# Side-chain chemistry of a minibinder against a DUF4440 protein

Binding a surface that mixes charged, polar and greasy groups poses a chemical problem. Covering nonpolar groups is usually favorable, but every polar group that loses its water needs a suitably placed partner in return. Here the surface belongs to a DUF4440 domain-containing protein from Actinomycetes, and the binder is a helical miniprotein of 86 residues. All structures and outcomes are computed, and none has been confirmed by experiment.

Target sequence: MPGTDHGIVRDVLDEWKAGIDAHDPARVAAVFTDDAVFQGLHPYTVGRDGVFAYYDGQPQGLTVTYRVEEVRRPADGVLLGYGRADFTRADGTMIPLMLGVVVIHTGDGWRIQQYQVSAVPS

Starting binder: GMSERELRDLAREAFKRLDRRMRAAKSEEERERALREAFREIEEAGLSDREIAYVVANMLFYGFGDEKLMREIVERARRYLEERRR

This is the structural model for those sequences.
């Protein structure tokens, strides 16, 4: 049985988080579609290779926590998720970000097709 | 010369090695040695000044949030590029 819309977004982000926490960039990249538009704190990329490179290059020990604040369903098979992503480096430095994702239902399950972060407004 | 993708890959690999050495460093002298090694590796790729600047900019993206490390990378890059101009 499919979960709630919030549950679907959280399931996708849990897998994303698991890959980051394990420093497993292939696992992180697999959460995305093969045409995903991705923008972390680097210039944007398209496709899984860019996601892989972004997370492969992160310092060892990087972890993330997240909180989903809003979910919208503009169409069947399309979810918008919005909230917080707080990245913590091994030395305890924390980088707080706003996170927006577009998650789509593919033949292989729900995947992120668009990923965007921004600074947390002060 | 090298493509942008190849330069980004070089930057990523250089930063990974720099980060590993920095985690092992116990003194400012060891941090400086780590920076020298990272730039020696970039120099060995035979890059133009423009390509080096692009590699350094991409290394800085990976260092975001670590102000000390970012300043160290920038300072080392500045000295390196000045030395190349003689």
């Amino acid at each position: 049985m499919p979960g709630t819309d919030h549950g679907i977004v959280r399931d996708v982000l849990d897998e994303w988080k698991a890959g980051i926490d394990a420093h497993d960039p292939a696992r992180v990249a697999a959460v995305f579609t093969d045409d995903a538009v991705f923008q972390g704190l680097h210039p944007y990329t398209v496709g899984r290779d860019g996601v892989f490179a972004y997370y492969d290059g992160q310092p060892q020990g990087l972890t993330v926590t997240y909180r989903v604040e809003e979910v919208r369903r503009p169409a069947d098979g399309v979810l918008l998720g919005y909230g917080r992503a707080d990245f913590t480096r091994a030395d305890g430095t924390m980088i707080p970000l706003m996170l927006g994702v577009v998650v789509i239902h593919t033949g292989d399950g729900w995947r992120i097709q668009q990923y965007q972060v921004s600074a947390v407004p002060s | 010369g090298m493509s942008e993708r190849e330069l980004r890959d070089l930057a990523r690999e250089a930063f990974k090695r720099l980060d590993r050495r920095m985690r092992a460093a116990k003194s400012e002298e060891e941090r400086e040695r780590a920076l020298r090694e990272a730039f020696r590796e970039i120099e060995e790729a035979g890059l133009s000044d423009r390509e080096i600047a692009y590699v350094v900019a991409n290394m800085l993206f990976y260092g975001f949030g670590d102000e000390k490390l970012m300043r160290e990378i920038v300072e080392r890059a500045r000295r390196y590029l000045e030395e190349r101009r003689r």

Each step alters the reference, meaning the best design so far, and is compared with it. Substitutions are always in the binder. The first reference is the starting design, which the prediction cannot place on the target with confidence.

## Helix 1, helix 3 and the adjoining loop

Q: What does Glu13→Ala do in helix 1?

A: It ranks worse and is dropped. Alanine removes a negative charge and suits a helix, but neither design is reliably positioned, so no contact can explain the difference.

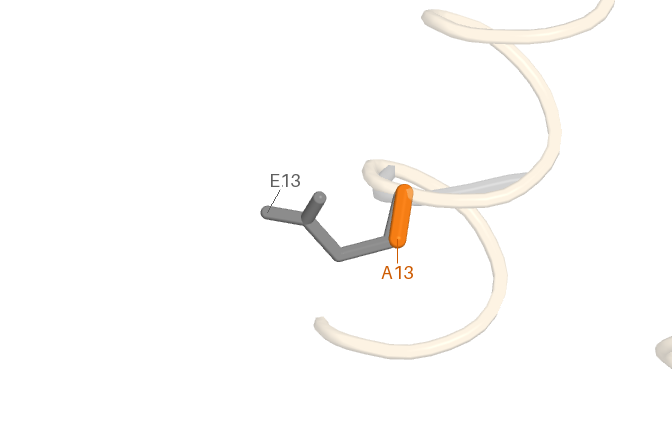
Glu13→Ala, with the old binder laid onto the new pose and no target residue in range; close-ups show the old side chain in gray, the new in orange and target residues in blue. Throughout, dashed lines are the polar contacts of just the one model drawn; the text counts only contacts that most of the models share.

Q: How does Gly65→Gln fare in the loop after helix 3?

A: It comes out behind in the prediction, and glycine stays. The binder's placement is uncertain both before and after. Glycine allows backbone angles that are costly for other residues, so the loop may need that freedom.

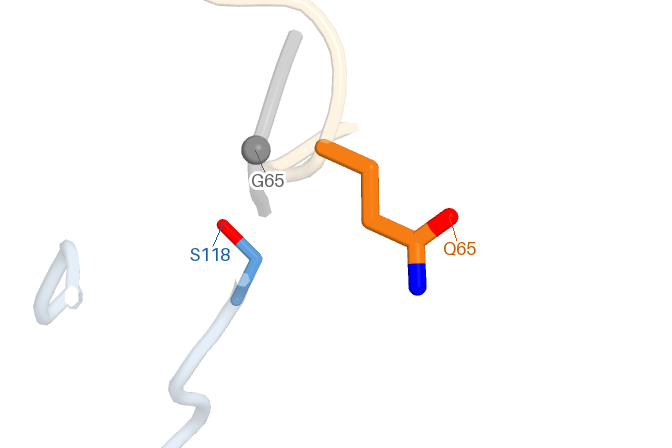
Gly65→Gln near target Ser118, with the old binder laid onto the new pose.

Q: What follows from Gly63→Ala in helix 3?

A: The variant ranks better and becomes the reference. The binder now has a defined position, in which Ala63 just grazes target Arg89. So light a touch seems unlikely to explain the gain. Alanine favors helices much more than glycine does, and it may steady this segment.

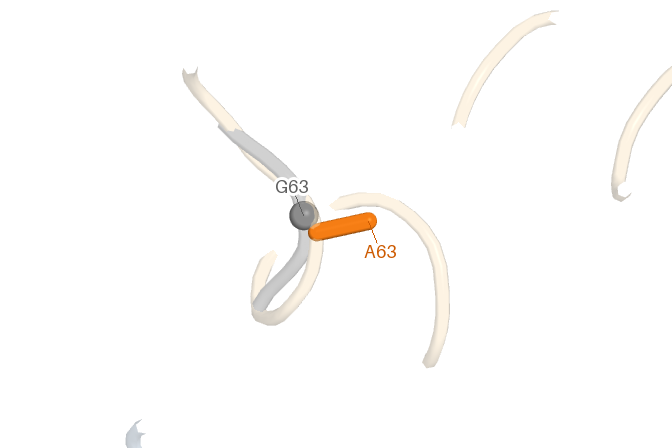
Gly63→Ala, with no target residue close enough to draw.

Q: What is the effect of Phe64→Tyr in the neighboring loop?

A: Predicted affinity rises sharply, and Tyr64 is carried forward. Both rings rest against target Leu41 and Ile95, a nonpolar patch well suited to an aromatic side chain. With tyrosine, the residue's backbone also hydrogen-bonds to target Arg89. The added hydroxyl does not make that bond, so it may help indirectly by changing how the loop sits.

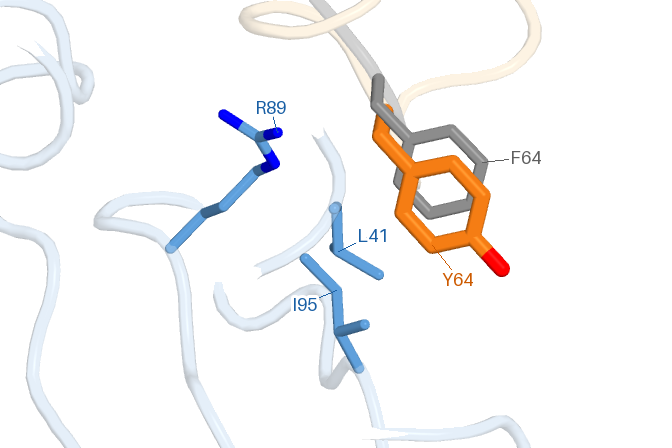
Phe64→Tyr with target Leu41, Arg89 and Ile95.

Q: How does Tyr62→Gln in helix 3 compare?

A: Predicted binding is far weaker, so the reference stands. Tyr62 lies against target His42, Tyr54 and Gly57, hydrogen-bonds to the backbone of Ala53, and bonds through its own backbone to Arg89. With glutamine, the complex loses its defined arrangement. Glutamine can still form hydrogen bonds, which suggests that the missing ingredient is the broad, flat ring.

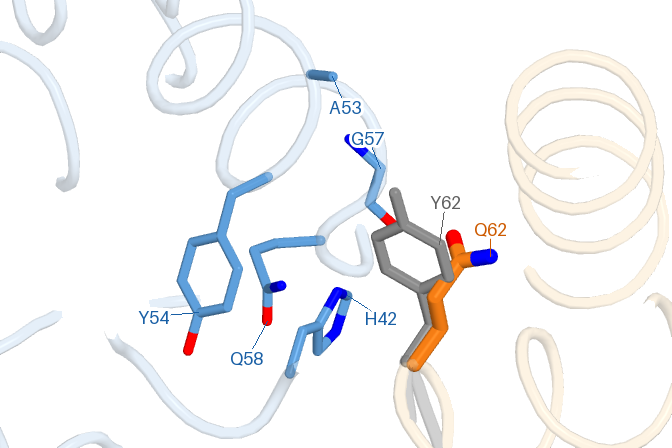
Tyr62→Gln laid onto the earlier pose, with target His42, Ala53, Tyr54, Gly57 and Gln58.

## Along helix 1

Q: What happens with Arg5→Lys, near the start of the helix?

A: The ranking is essentially unchanged, and arginine stays. Arg5 forms a salt bridge with target Asp49, whereas lysine keeps the charge but finds no lasting partner. That bridge appears to contribute little, as is common for ion pairs exposed to water.

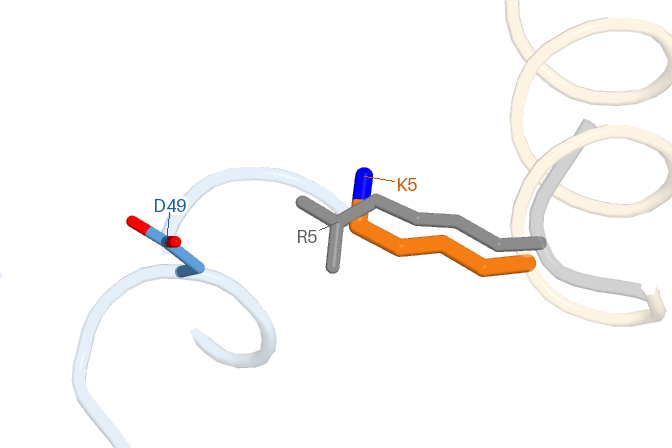
Arg5→Lys with target Asp49.

Q: What comes of Asp19→Glu, which lengthens an acidic side chain?

A: It ranks far worse and is discarded. Asp19 sits against target Pro59 and hydrogen-bonds to the backbone of Gln60, both in a loop. With glutamate, the binder can no longer be placed reliably. The charge is the same, so the extra methylene probably spoils the geometry of that bond.

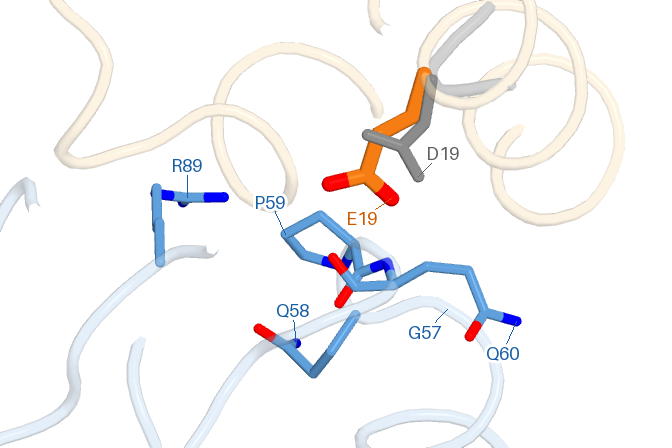
Asp19→Glu laid onto the earlier pose, with target Gly57, Gln58, Pro59, Gln60 and Arg89.

Q: And Asp19→Gln, with a neutral amide?

A: This variant falls far behind in the prediction, and Asp19 remains. Again no dependable arrangement replaces the one that held aspartate against target Pro59 and Gln60. Both replacements are a carbon longer, so the site seems to need aspartate's short reach. Whether it also needs the charge is unresolved.

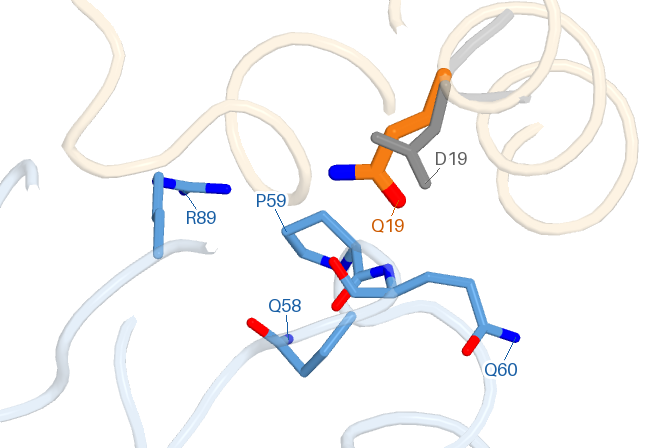
Asp19→Gln laid onto the earlier pose, with target Gln58, Pro59, Gln60 and Arg89.

Q: What does Arg12→Trp do in the middle of the helix?

A: Predicted affinity falls steeply, and the substitution is dropped. Arg12 lies along Ala53, Asp56 and Gly57 of a target helix and forms a salt bridge with Asp56. The tryptophan variant has no well-defined position. A rigid, uncharged ring cannot pair with the carboxylate and may fit the space poorly.

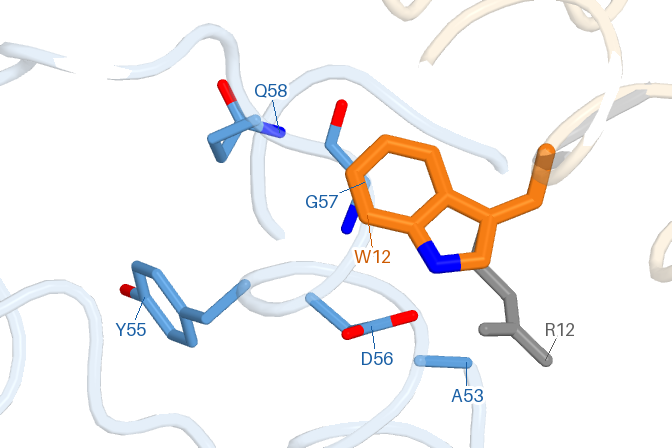
Arg12→Trp laid onto the earlier pose, with target Ala53, Tyr55, Asp56, Gly57 and Gln58.

Q: How does the much smaller Arg12→Ser fare?

A: It ranks far worse, so Arg12 stays. Serine offers neither the length to cover the target helix nor the charge to match Asp56, and the binder's placement becomes uncertain. Since large and small replacements both lose, arginine's combination of flexible reach and positive charge is probably what counts.

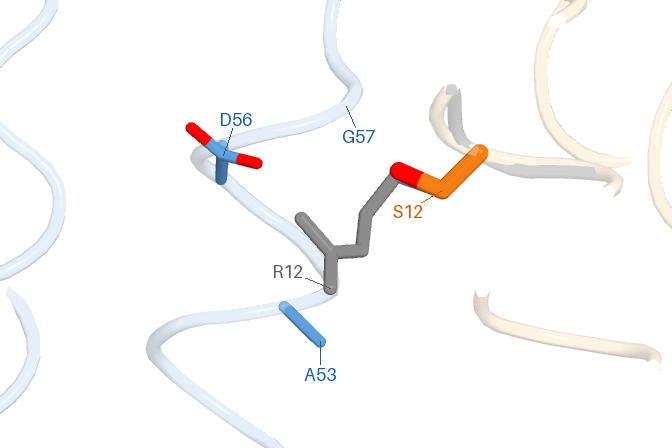
Arg12→Ser laid onto the earlier pose, with target Ala53, Asp56 and Gly57.

Q: What is the result of Arg23→Val, toward the end of the helix?

A: Predicted binding holds about level, and the reference is unchanged. Arginine rests on target Gln60, while the shorter valine only brushes it. Neither the charge nor the fuller contact seems important here.

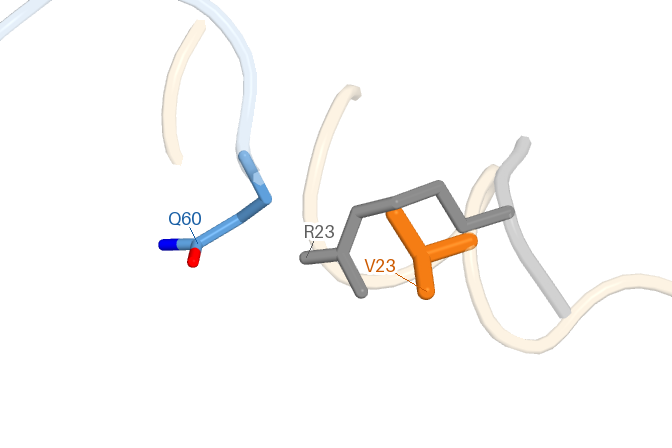
Arg23→Val with target Gln60.

## Helix 3 and the helices around it

Q: What does Phe61→Leu do in helix 3?

A: It comes out ahead in the prediction and becomes the reference. Phenylalanine touches target His42 and Pro43, while leucine keeps only His42. Binder Tyr62 also loses its contact with target Tyr54. These losses do not explain a gain, though a smaller, more flexible side chain may settle more easily against the target loop.

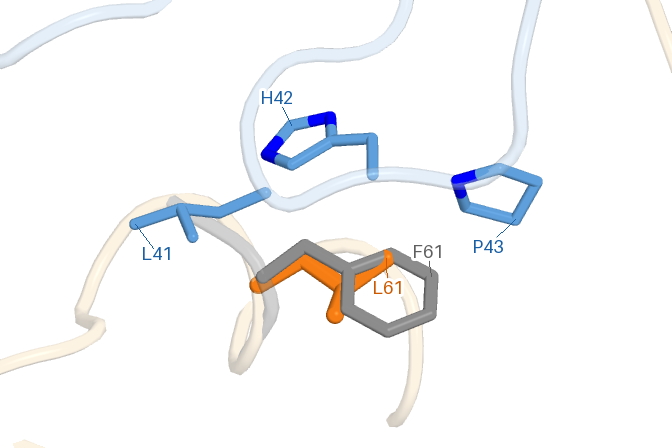
Phe61→Leu with target Leu41, His42 and Pro43.

Q: What about Arg85→Gly, at the far end of helix 4?

A: It ranks about the same and is not kept. Neither residue has a persistent contact with the target, and a glycine so near the chain's end probably costs the helix little.

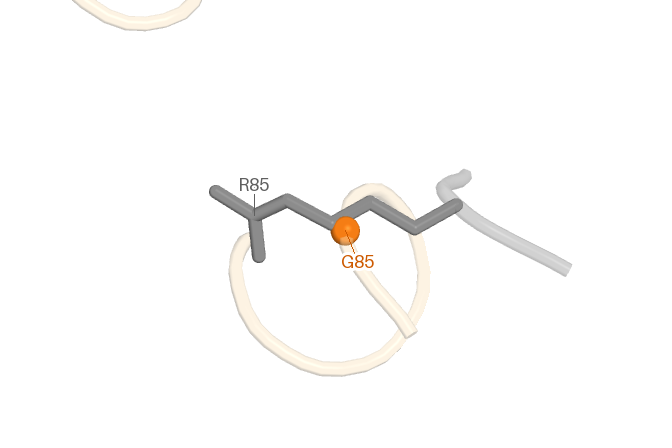
Arg85→Gly, with no target residue close enough to draw.

Q: How does Arg8→Phe/Arg23→Ile/Glu43→Ala/Tyr62→Phe perform, spread over helices 1 to 3?

A: Predicted binding is stronger, and all four substitutions enter the reference. Arg8 has no stable partner, but Phe8 lays its ring against target His42 and Ala53. Ile23 rests on Gln60 as arginine does, and binder position 43 stays clear of the target. Phe62 keeps His42 and Gly57 and adds Gln58, while giving up tyrosine's hydrogen bond to the Ala53 backbone.

Elsewhere, binder Asn58 now presses against target His42 and hydrogen-bonds to it, and the salt bridge from Arg5 to target Asp49, absent in the preceding reference, returns. Better coverage of His42 is a plausible cause of the gain, but this step alone cannot credit any one substitution.

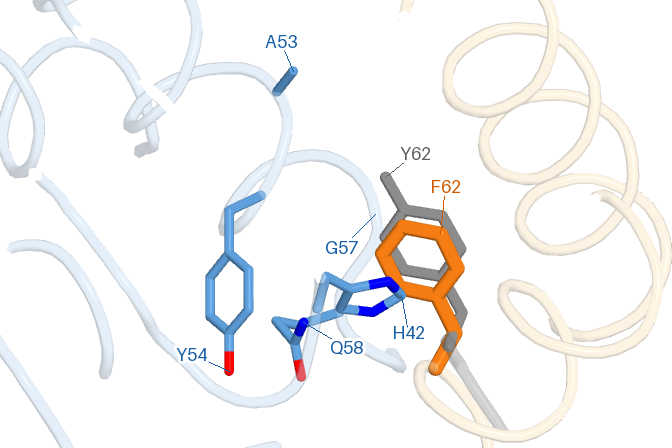
Tyr62→Phe with target His42, Ala53, Tyr54, Gly57 and Gln58.

Q: What happens when Phe62→Tyr restores the hydroxyl in this setting?

A: Predicted affinity falls a long way, and Phe62 stays. Tyrosine keeps the contacts with target His42, Gly57 and Gln58, and it adds hydrogen bonds to the Ala53 backbone and, through its own backbone, to Arg89. However, binder Arg5 loses target Asp49, and binder Leu61 loses a contact that it makes with target Leu41 in the reference.

This step isolates position 62 and favors phenylalanine in this background. The hydroxyl may be costly to bury, or may shift the binder now that Phe8 also lies by Ala53. Extra hydrogen bonds do not guarantee stronger predicted binding.

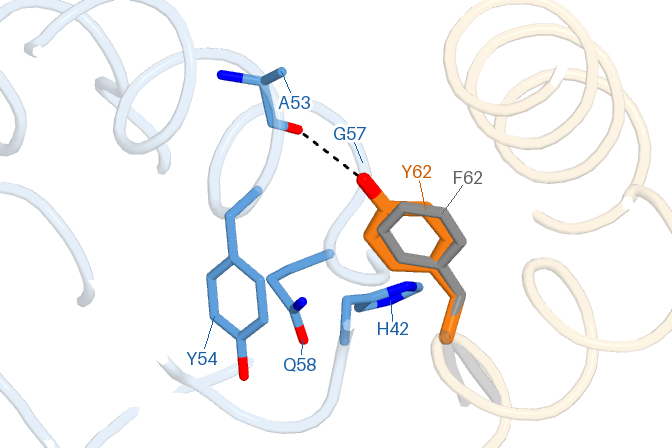
Phe62→Tyr with target His42, Ala53, Tyr54, Gly57 and Gln58.

## Helices 4 and 1

Q: What does the charge reversal Glu82→Arg do in helix 4?

A: The ranking hardly moves, and glutamate stays. Neither side chain engages the target, so the sign of the charge appears unimportant here.

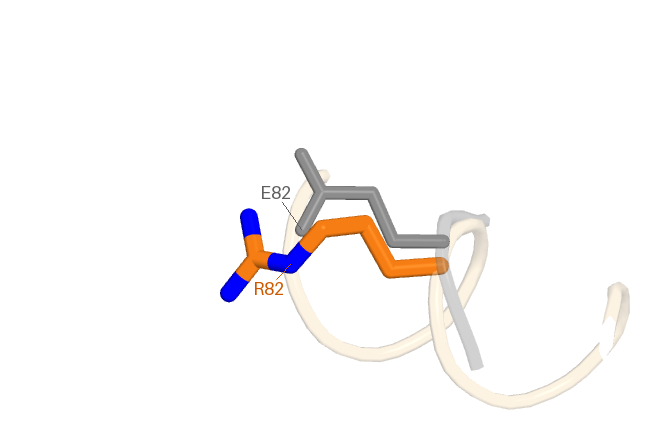
Glu82→Arg, with no target residue close enough to draw.

Q: How does Asp9→Ser fare in helix 1?

A: Predicted binding is weaker, and the reference stands. Asp9 lightly touches target Ala53, while serine makes no lasting contact, and the bridge from binder Arg5 to target Asp49 disappears. Losing that bridge cost little with Arg5→Lys, so it may not be the whole explanation. Aspartate could also help organize the nearby arginines on its own helix.

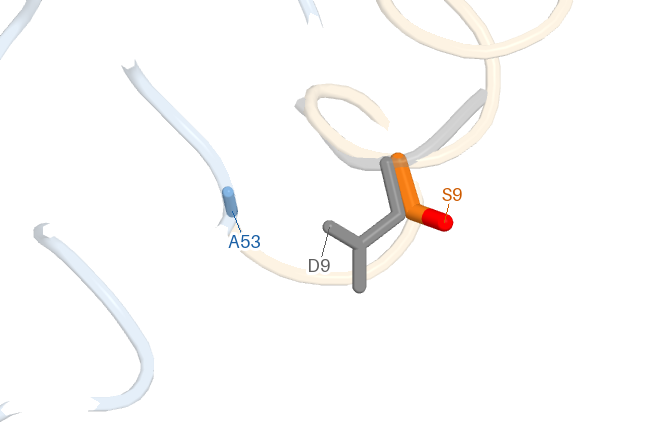
Asp9→Ser with target Ala53.

Q: What follows from Tyr80→Leu in helix 4?

A: The variant ranks level with the reference and is not adopted. Neither residue holds a contact with the target. Binder Leu61 slips away from target Leu41 at no evident cost, which suggests that this contact is dispensable.

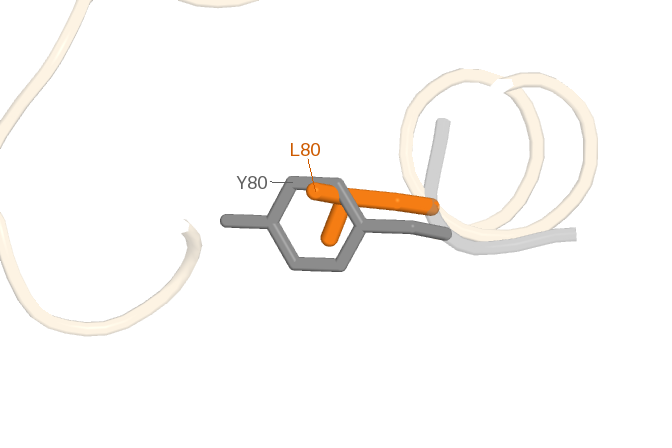
Tyr80→Leu, with no target residue close enough to draw.

Q: What is the effect of Arg17→Leu in helix 1?

A: Predicted affinity is about the same, so arginine remains. Position 17 has no regular target partner in either design. Binder Asp66 comes near the like-charged target Asp91, and Leu61 again loses target Leu41, but neither shift shows in the ranking.

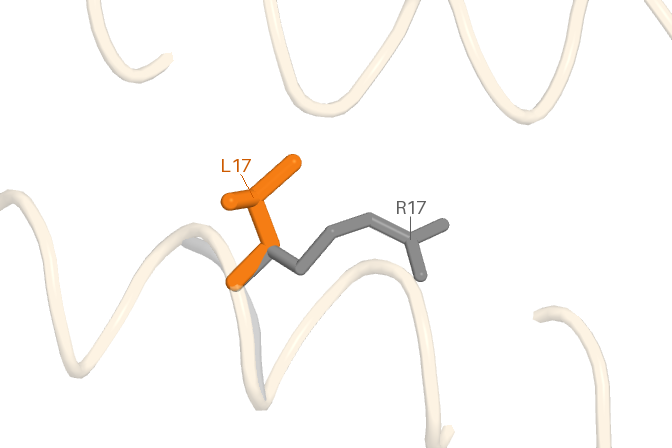
Arg17→Leu, with no target residue close enough to draw.

## The assembled complex

The best design carries Arg8→Phe/Arg23→Ile/Glu43→Ala/Phe61→Leu/Tyr62→Phe/Gly63→Ala/Phe64→Tyr. It ranks far better than the start, and its interface is predicted with confidence.

Final binder: GMSERELFDLAREAFKRLDRRMIAAKSEEERERALREAFREIAEAGLSDREIAYVVANMLLFAYGDEKLMREIVERARRYLEERRR

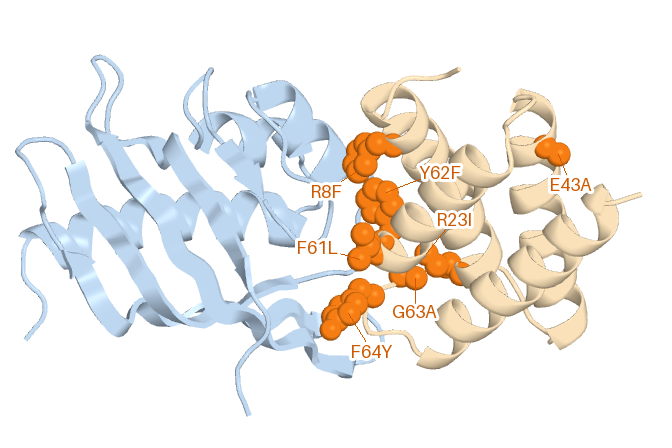
The whole final complex, with the target in pale blue, the binder in pale orange and side chains that differ from the start as orange spheres.

## What this target wants

Along helix 1, the predictions favor a long, positive side chain at position 12, where arginine pairs with target Asp56, and a short aspartate at position 19 to meet Pro59 and the Gln60 backbone. They also prefer aspartate to serine at position 9. In the final model, binder Lys16 joins in pairing with Asp56 and Phe15 rests on Pro59, though neither is tested by substitution.

Around target His42, the favored design gathers Phe8, Asn58, Leu61 and Phe62. Position 62 appears to need an aromatic ring, without a hydroxyl in the final setting, and leucine is preferred to phenylalanine at 61. The separate value of Phe8 is unknown. Beyond these, the predictions favor alanine at 63, tyrosine at 64 over target Leu41 and Ile95, and glycine at 65, whose backbone bonds to target Arg89 in the final model.

The changes to avoid, by these predictions, are lengthening Asp19, swapping Arg12 for a bulky or small uncharged residue, and giving position 62 a polar tip. Binder positions 5, 17, 23, 80, 82 and 85 tolerate the single substitutions tried, but gain nothing from them.